Q: The site on this single-stranded DNA-binding protein from Bacteroidota is mostly strand surface, with hydrophobic side chains scattered among lysines, serines and amides. How does a helical minibinder cover the greasy patches while satisfying the polar groups between them?

The target sequence is MSSNNRVELTGFLDQDAKIIEQEGKKFVALSIATTDSYKDDAGQWHEKETIWHNVLVFRPAAIQFAEKLKKGDKVELVGSLSYKPFKDEKGNTHNQAAIIAGFVQHQPKKSEEPNQEEINTALQK

The starting binder, 85 residues long, is SEELFELVEEAFEALEFVVAGDEEIYELAQKVLNRIVKKGSLEAMERFQSFLASVALEIAKGTMTKEQAKEELKNFLEELLKELE

Computed backbone of the complex, before any changes:
Amino acid sequence: MSSNNRVELTGFLDQDAKIIEQEGKKFVALSIATTDSYKDDAGQWHEKETIWHNVLVFRPAAIQFAEKLKKGDKVELVGSLSYKPFKDEKGNTHNQAAIIAGFVQHQPKKSEEPNQEEINTALQK
Amino acid sequence: SEELFELVEEAFEALEFVVAGDEEIYELAQKVLNRIVKKGSLEAMERFQSFLASVALEIAKGTMTKEQAKEELKNFLEELLKELE
């Protein structure tokens, strides 16, 4: 894609996938939480604020994976950013962001990821 | 161009959800998409995709019905078509 509007996220569902279905058509809405961390000068790890992302899934193949996702599932997605301005009750303009995901995959939780020893063994084959 | 066609394809699934069961709006949407492609307006396509995403998000949140979304889409399409003339 020649567009620079490409997003890749890895995070956790903060609630079950929401399926919106009407007149034989459907899409899936996901809420994905991400929390970055950093290491300070003393070597201690700290977490930044958690950010919740609105994710929409329209492609049928991606829906098949996304509709099965549950709160706490770790996922990887690829999509694009979409913004729409809206006005609040005081007339202030805000931007509502959503990610249109063309690809969604369940990813094993961190405790299920191979450790460095397992990775090194696989690479030697 | 090829980039524009790819964006049209990605947005099409969202469009089908919103316009399902309404042939008039579907035909208007196709007319607008064809005009965007003929003009090669990436900006207009991005605006169209953003509109569809925002409407779908409001439906998912329960702050907009599908019937309200269809009306908003019709108004948006008519305005965008006028801008593309």

A: Mainly with helices 1 and 3. We can follow mutants one by one, comparing each with the parent, the best design up to that point. All structures and binding effects here come from computation, not measurement.

Q: What does A20M/R35M do to the binder?

A: It is predicted to bind worse. The binder's loop residue Ala20 grazes the target's Glu23 and Lys25, while Arg35 in helix 2 has no lasting target contact. The mutant cannot be placed reliably, so neither methionine can be singled out.

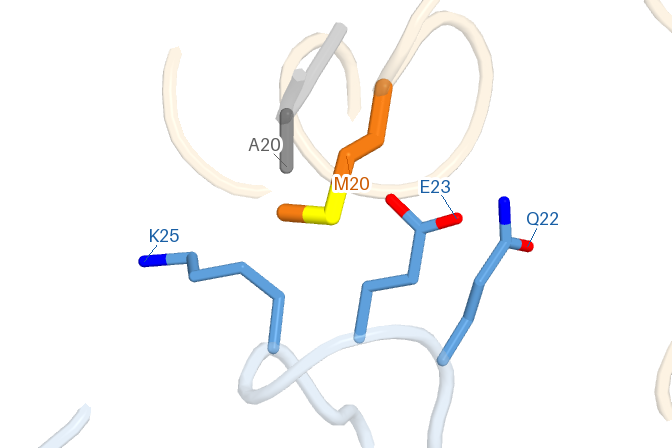
A20M near target Gln22, Glu23 and Lys25, with the old side chain gray, the new one orange and target residues blue. Dashes in these pictures mark polar contacts in a single prediction; the text goes by what most predictions agree on, which may be fewer bonds.

Q: And E6M, in helix 1?

A: Predicted binding is about unchanged. Glu6 rests against the target's Met1, whereas Met6 finds no regular partner, and the binder's Glu13 loses touch with target Arg59. Those contacts seem to count for little.

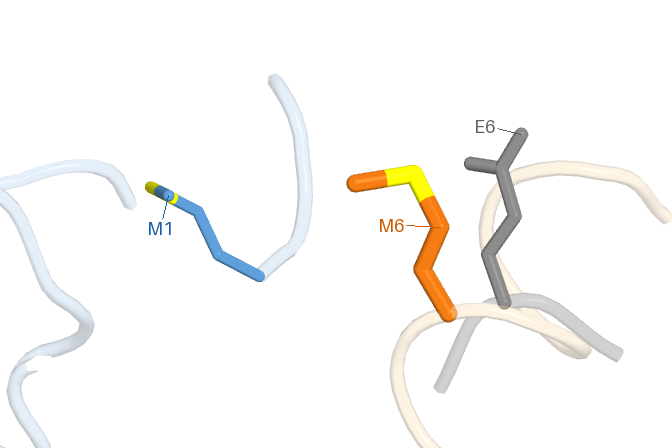
E6M beside target Met1.

Q: What about L57V/E67R?

A: That mutant underperforms in silico. Leu57 in helix 3 nestles against the target's Asn54, Leu56 and Gln96; Glu67 in helix 4 has no consistent contact. No dependable pose emerges. Valine is shorter and less suited to helices, a plausible cause, though the arginine may contribute.

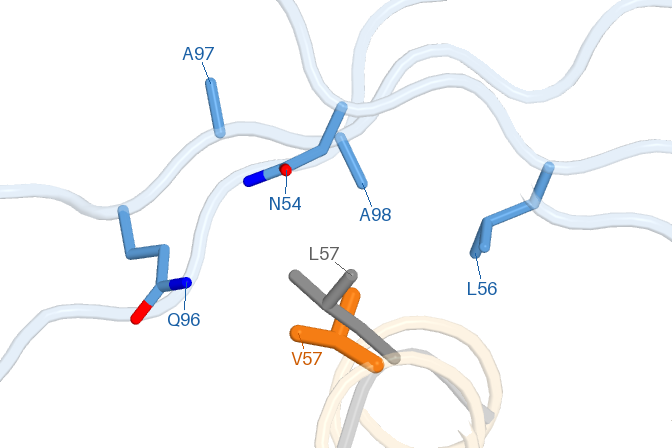
L57V with target Asn54, Leu56 and Gln96.

Q: How does A56W fare?

A: It brings a large predicted loss. Ala56 in helix 3 sits against the target's Phe27 and Phe58, and with tryptophan the binding geometry becomes uncertain. Aromatic neighbors can suit an indole, but here there is probably too little room.

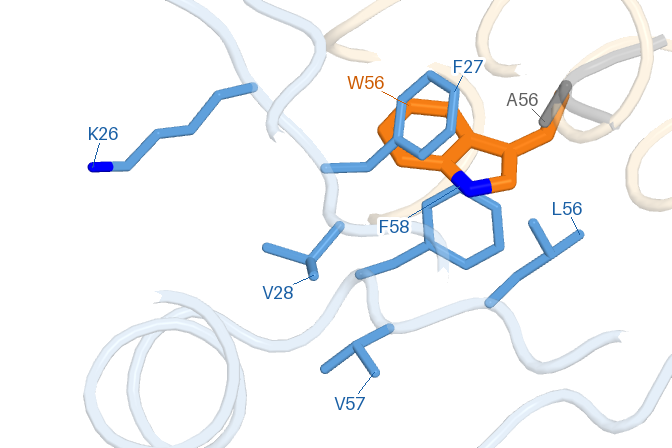
A56W overlaid on the parent's pose, with target Phe27, Leu56 and Phe58.

Q: And S50W, on the same helix?

A: It is predicted to impair binding. Ser50 hydrogen-bonds to the target's Ser82, and the mutant has no trustworthy placement. Exchanging a small hydroxyl for a bulky ring likely disrupts a close polar fit.

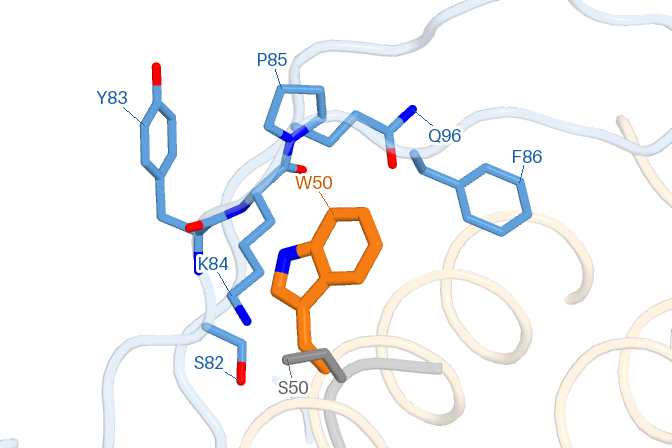
S50W near target Ser82, Tyr83 and Lys84.

Q: What happens with A53P/A56T?

A: The pair is predicted to bind worse. Ala53 touches the target's Ile100 and Ala56 the two phenylalanines, but the mutant's arrangement is unresolved. Proline breaks a helix's backbone hydrogen bonding, and threonine adds a branched polar group by the rings. Either could be responsible.

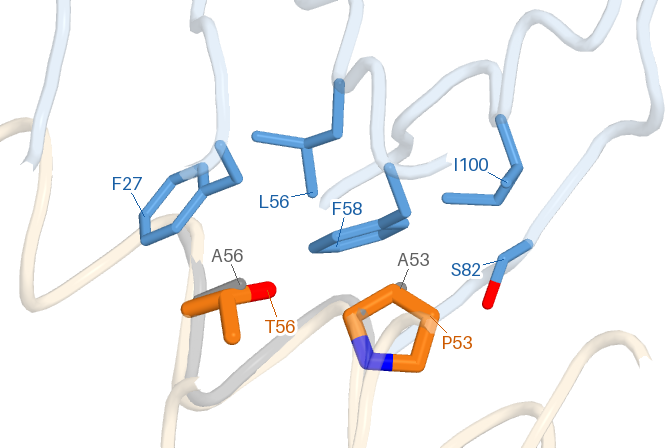
A53P/A56T with target Phe27, Phe58 and Ile100.

Q: What about E3M, at the start of helix 1?

A: It performs about like the parent in silico. Glu3 touches and hydrogen-bonds to the target's Ser2; methionine gives up the bond but lies against both Ser2 and Asn4. The exchange appears roughly even, and the starting design remains the parent.

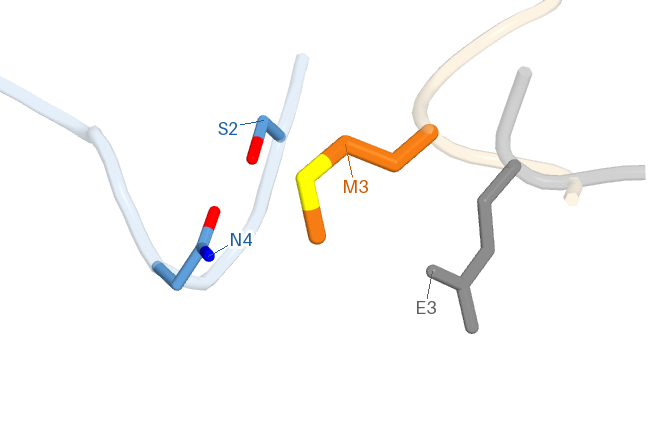
E3M with target Ser2 and Asn4.

Q: And E3Y/F51E?

A: This mutant outperforms the parent in silico and replaces it. Tyr3 covers the target's Ser2 and Asn4. In helix 3, Phe51 only brushes target Lys84, whereas Glu51 forms a salt bridge with it. The binder's Glu72 also pairs with Lys84, and its Ser54 gains a hydrogen bond to target Gln96. Since methionine at position 3 reaches the same residues with no predicted gain, the charge pairing is an attractive explanation, but neither mutation is tested alone.

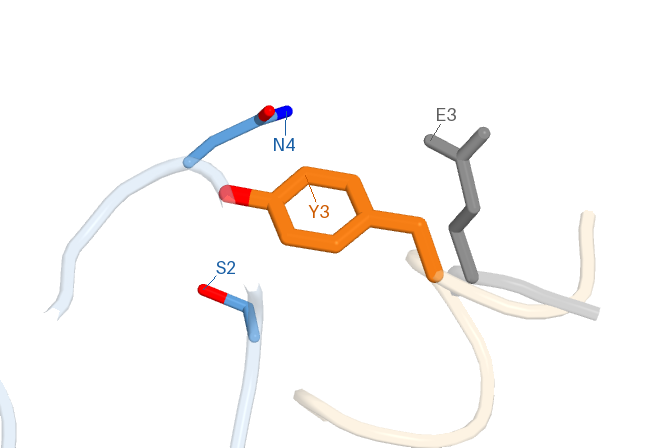
E3Y with target Ser2 and Asn4.

Q: From that parent, what does E10R/L57A do?

A: It is predicted to bind far worse. Glu10 in helix 1 hydrogen-bonds to the backbone of target Met1, and Leu57 lies against the strands. The mutant gives no credible pose. Charge reversal and lost hydrophobic bulk are both possible causes.

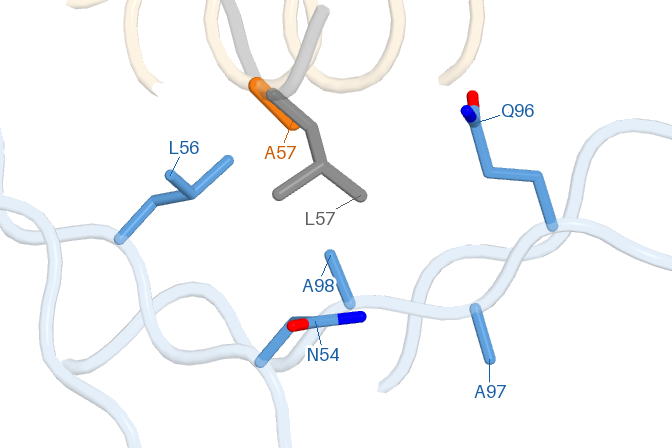
L57A overlaid on the parent's pose, with target Asn54, Leu56 and Gln96.

Q: And L57G/K66L?

A: A large predicted loss follows. Lys66 in helix 4 touches the target's Gln22 and hydrogen-bonds to the backbone of Glu21, a bond leucine's side chain cannot make. Glycine removes the side chain at 57 and tends to loosen helices. With the complex poorly defined, their shares are unknown.

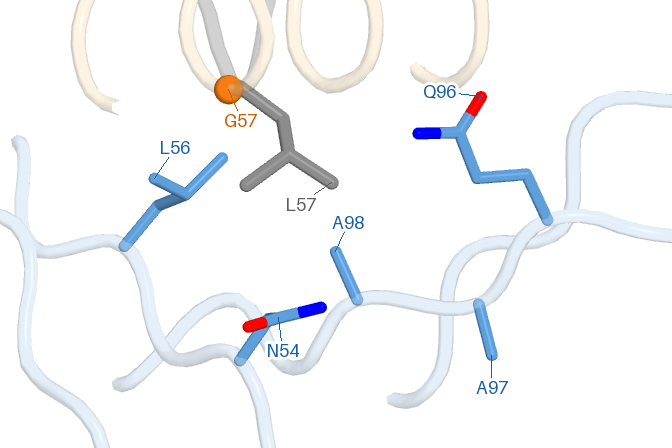
L57G with target Asn54, Leu56 and Gln96.

Q: What about S50N/L57A?

A: It underperforms badly in silico. In this parent, Ser50 hydrogen-bonds to the backbone of target Tyr83; where asparagine would sit is unclear, as the mutant has no reliable placement. Every mutant that shortens Leu57 fares worse, suggesting that its reach matters, although each carries a second mutation.

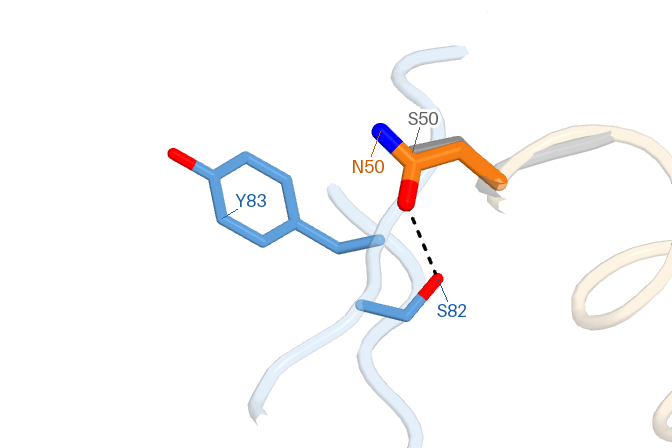
S50N with target Ser82 and Tyr83.

Q: How about E16D, in helix 1?

A: There is essentially no predicted change, so it is not kept. Aspartate preserves glutamate's salt bridge with the target's Lys25 and also rests against it. A flexible lysine can presumably accommodate either length.

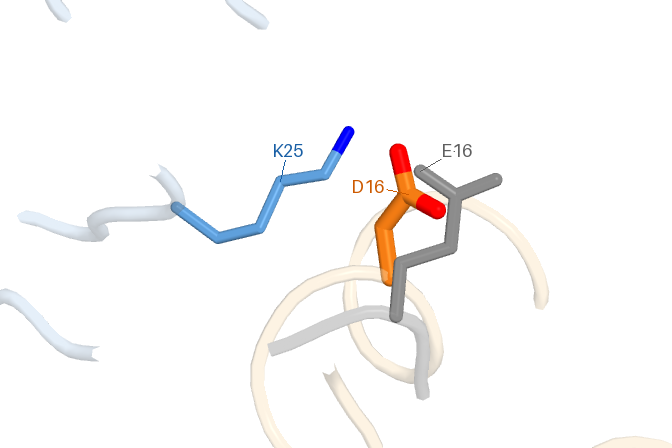
E16D with target Lys25.

Q: And L7N?

A: It is predicted to impair binding severely. Neither residue holds a contact with the target. Elsewhere the binder's Glu58 gains a hydrogen bond to target Gln96 and its Glu13 leaves target Arg59, which hardly explains the result. Leu7 may support helix 1 within the binder's fold, a job asparagine does poorly.

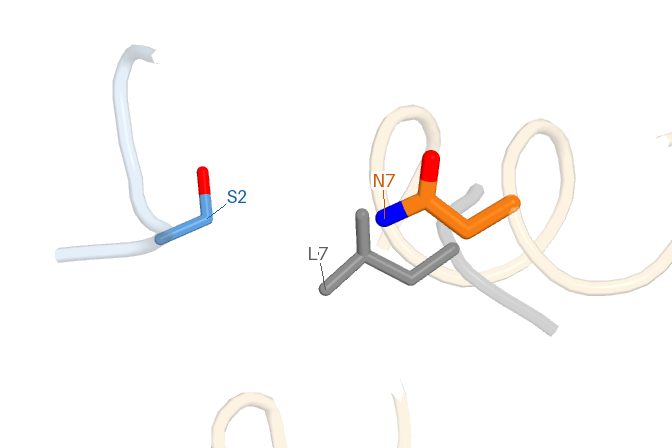
L7N near target Ser2.

Q: What does A20V/A60N give?

A: A predicted loss. Val20 lies more fully against the target's Gln22, Glu23 and Lys25. Ala60 in helix 3 touches target Ile20 and Phe27; Asn60 keeps Ile20 and the backbone hydrogen bond to Lys18, adds a side-chain bond to Lys18 and reaches Ala29, but leaves Phe27. The binder's Leu57 also loses target Leu56. A larger residue at 60 may nudge helix 3 off its seat, though valine's part is unknown.

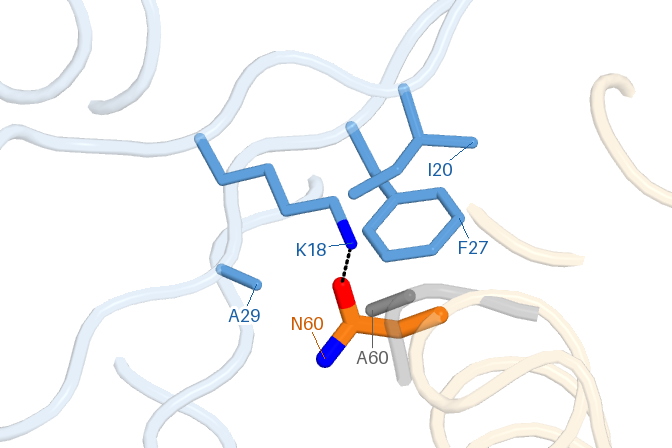
A60N with target Lys18, Ile20, Phe27 and Ala29.

Q: And F17S/A60L?

A: The mutant is predicted to bind worse. Phe17 in helix 1 spreads across the target's Ile20, Glu21, Gln22, Lys25, Lys26 and Phe27; serine retains only Lys26 and Phe27. Leu60 reaches Lys18, Ile20 and Ala29 but loses Phe27 and the backbone hydrogen bond. The binder's Glu13 also leaves target Phe58 and Arg59. Both the missing ring and the added bulk could matter.

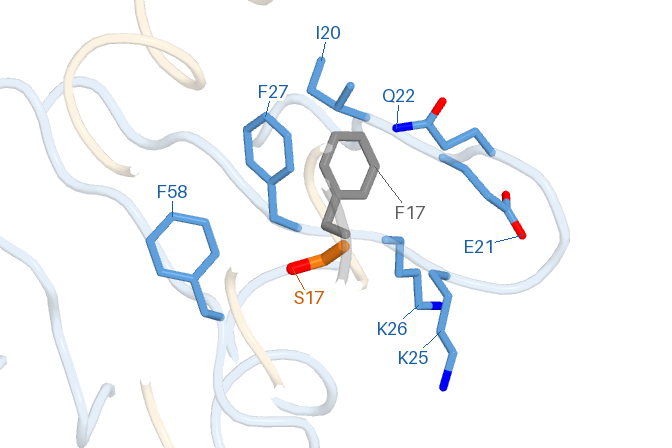
F17S with target Ile20, Gln22, Lys25, Lys26 and Phe27.

Q: What about S54V/A56M?

A: It underperforms in silico. Val54 still touches the target's Lys84 but lacks the hydroxyl that bonds to Gln96. Met56 meets the same Phe27 and Phe58 as alanine. The lost bond or tighter crowding might outweigh the added hydrophobic surface.

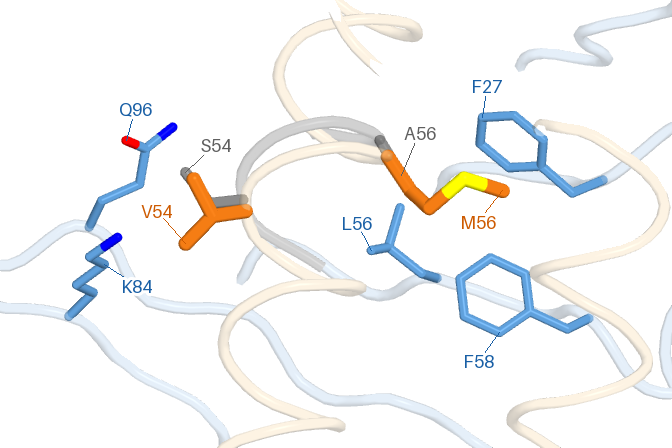
S54V/A56M with target Phe27, Phe58, Lys84 and Gln96.

Q: How does Q49R fare, in helix 3?

A: It is predicted to improve binding and becomes the parent. Gln49 only skims the target's Ser82. Arginine lies along Ser82 and Ile100 and hydrogen-bonds to Ser80 and the backbone of Leu81. The binder's Glu10 now reaches Ser80 and Ile100 too. A long aliphatic stem ending in hydrogen-bond donors seems well matched to this mixed surface.

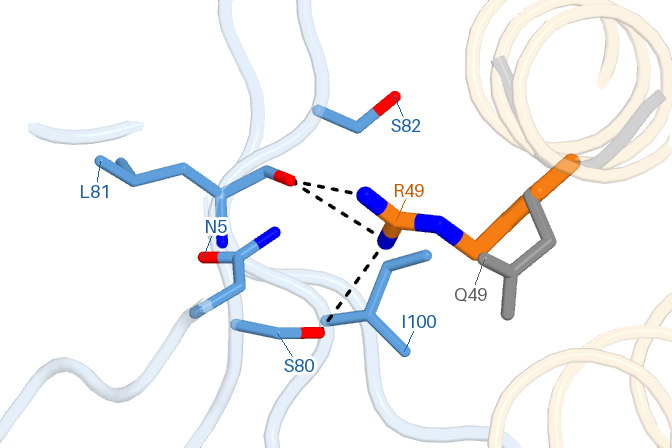
Q49R with target Ser80, Leu81, Ser82 and Ile100.

Q: And E6Q/E13D?

A: That gives a large predicted gain, and both mutations are kept. In this parent, Glu6 hydrogen-bonds to the side chain and backbone of target Ser2; Gln6 keeps the backbone bond and touches Met1. Asp13 meets target Phe58 and Arg59, as Glu13 does. The binder's Tyr3 gains a hydrogen bond to target Asn5, while its Lys66 trades a salt bridge with Glu23 for a bond to the Glu21 backbone. These modest shifts do not readily explain the size of the effect, and neither mutation can claim it alone.

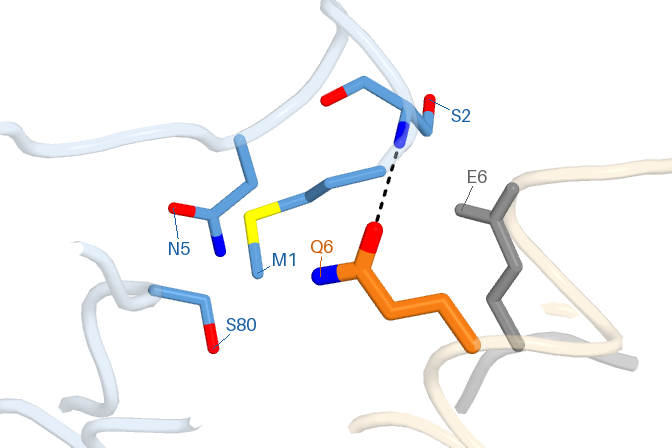
E6Q with target Met1, Ser2 and Asn5.

Q: Which design comes out best overall?

A: The one carrying E3Y/E6Q/E13D/Q49R/F51E. It is predicted to bind far better than the start, with a confidently modelled interface.

Its sequence is SEYLFQLVEEAFDALEFVVAGDEEIYELAQKVLNRIVKKGSLEAMERFRSELASVALEIAKGTMTKEQAKEELKNFLEELLKELE

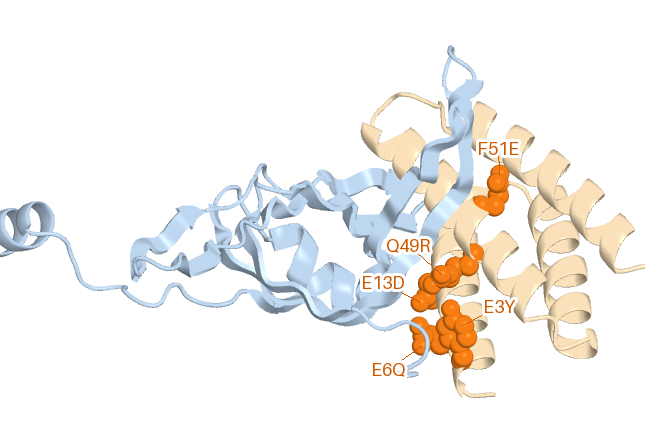
The final complex, with the target pale blue, the binder pale orange and side chains that differ from the start as orange spheres.

Q: So what does this target want from a binder?

A: The predictions favor a close hydrophobic fit edged by polar contacts. In the center, that means binder Leu57 against target Asn54, Leu56 and Gln96, binder Phe17 across the stretch from Ile20 to Phe27, and small alanines at 53, 56 and 60. Much of that evidence comes from paired mutations.

Around this, they favor binder Arg49 reaching target Ser80 and Leu81, serines at 50 and 54 for hydrogen bonding, and acids at 51 and 72 facing target Lys84. On helix 1, the best design has Tyr3 and Gln6 by the target's N-terminus, Glu10 by its Ser80 and Asp13 by its Phe58 and Arg59, while either acid serves at 16.

They argue against tryptophan at 50 or 56, shortening Leu57, enlarging Ala60 and putting proline in helix 3. They also favor keeping Leu7, even though it has no lasting contact with the target.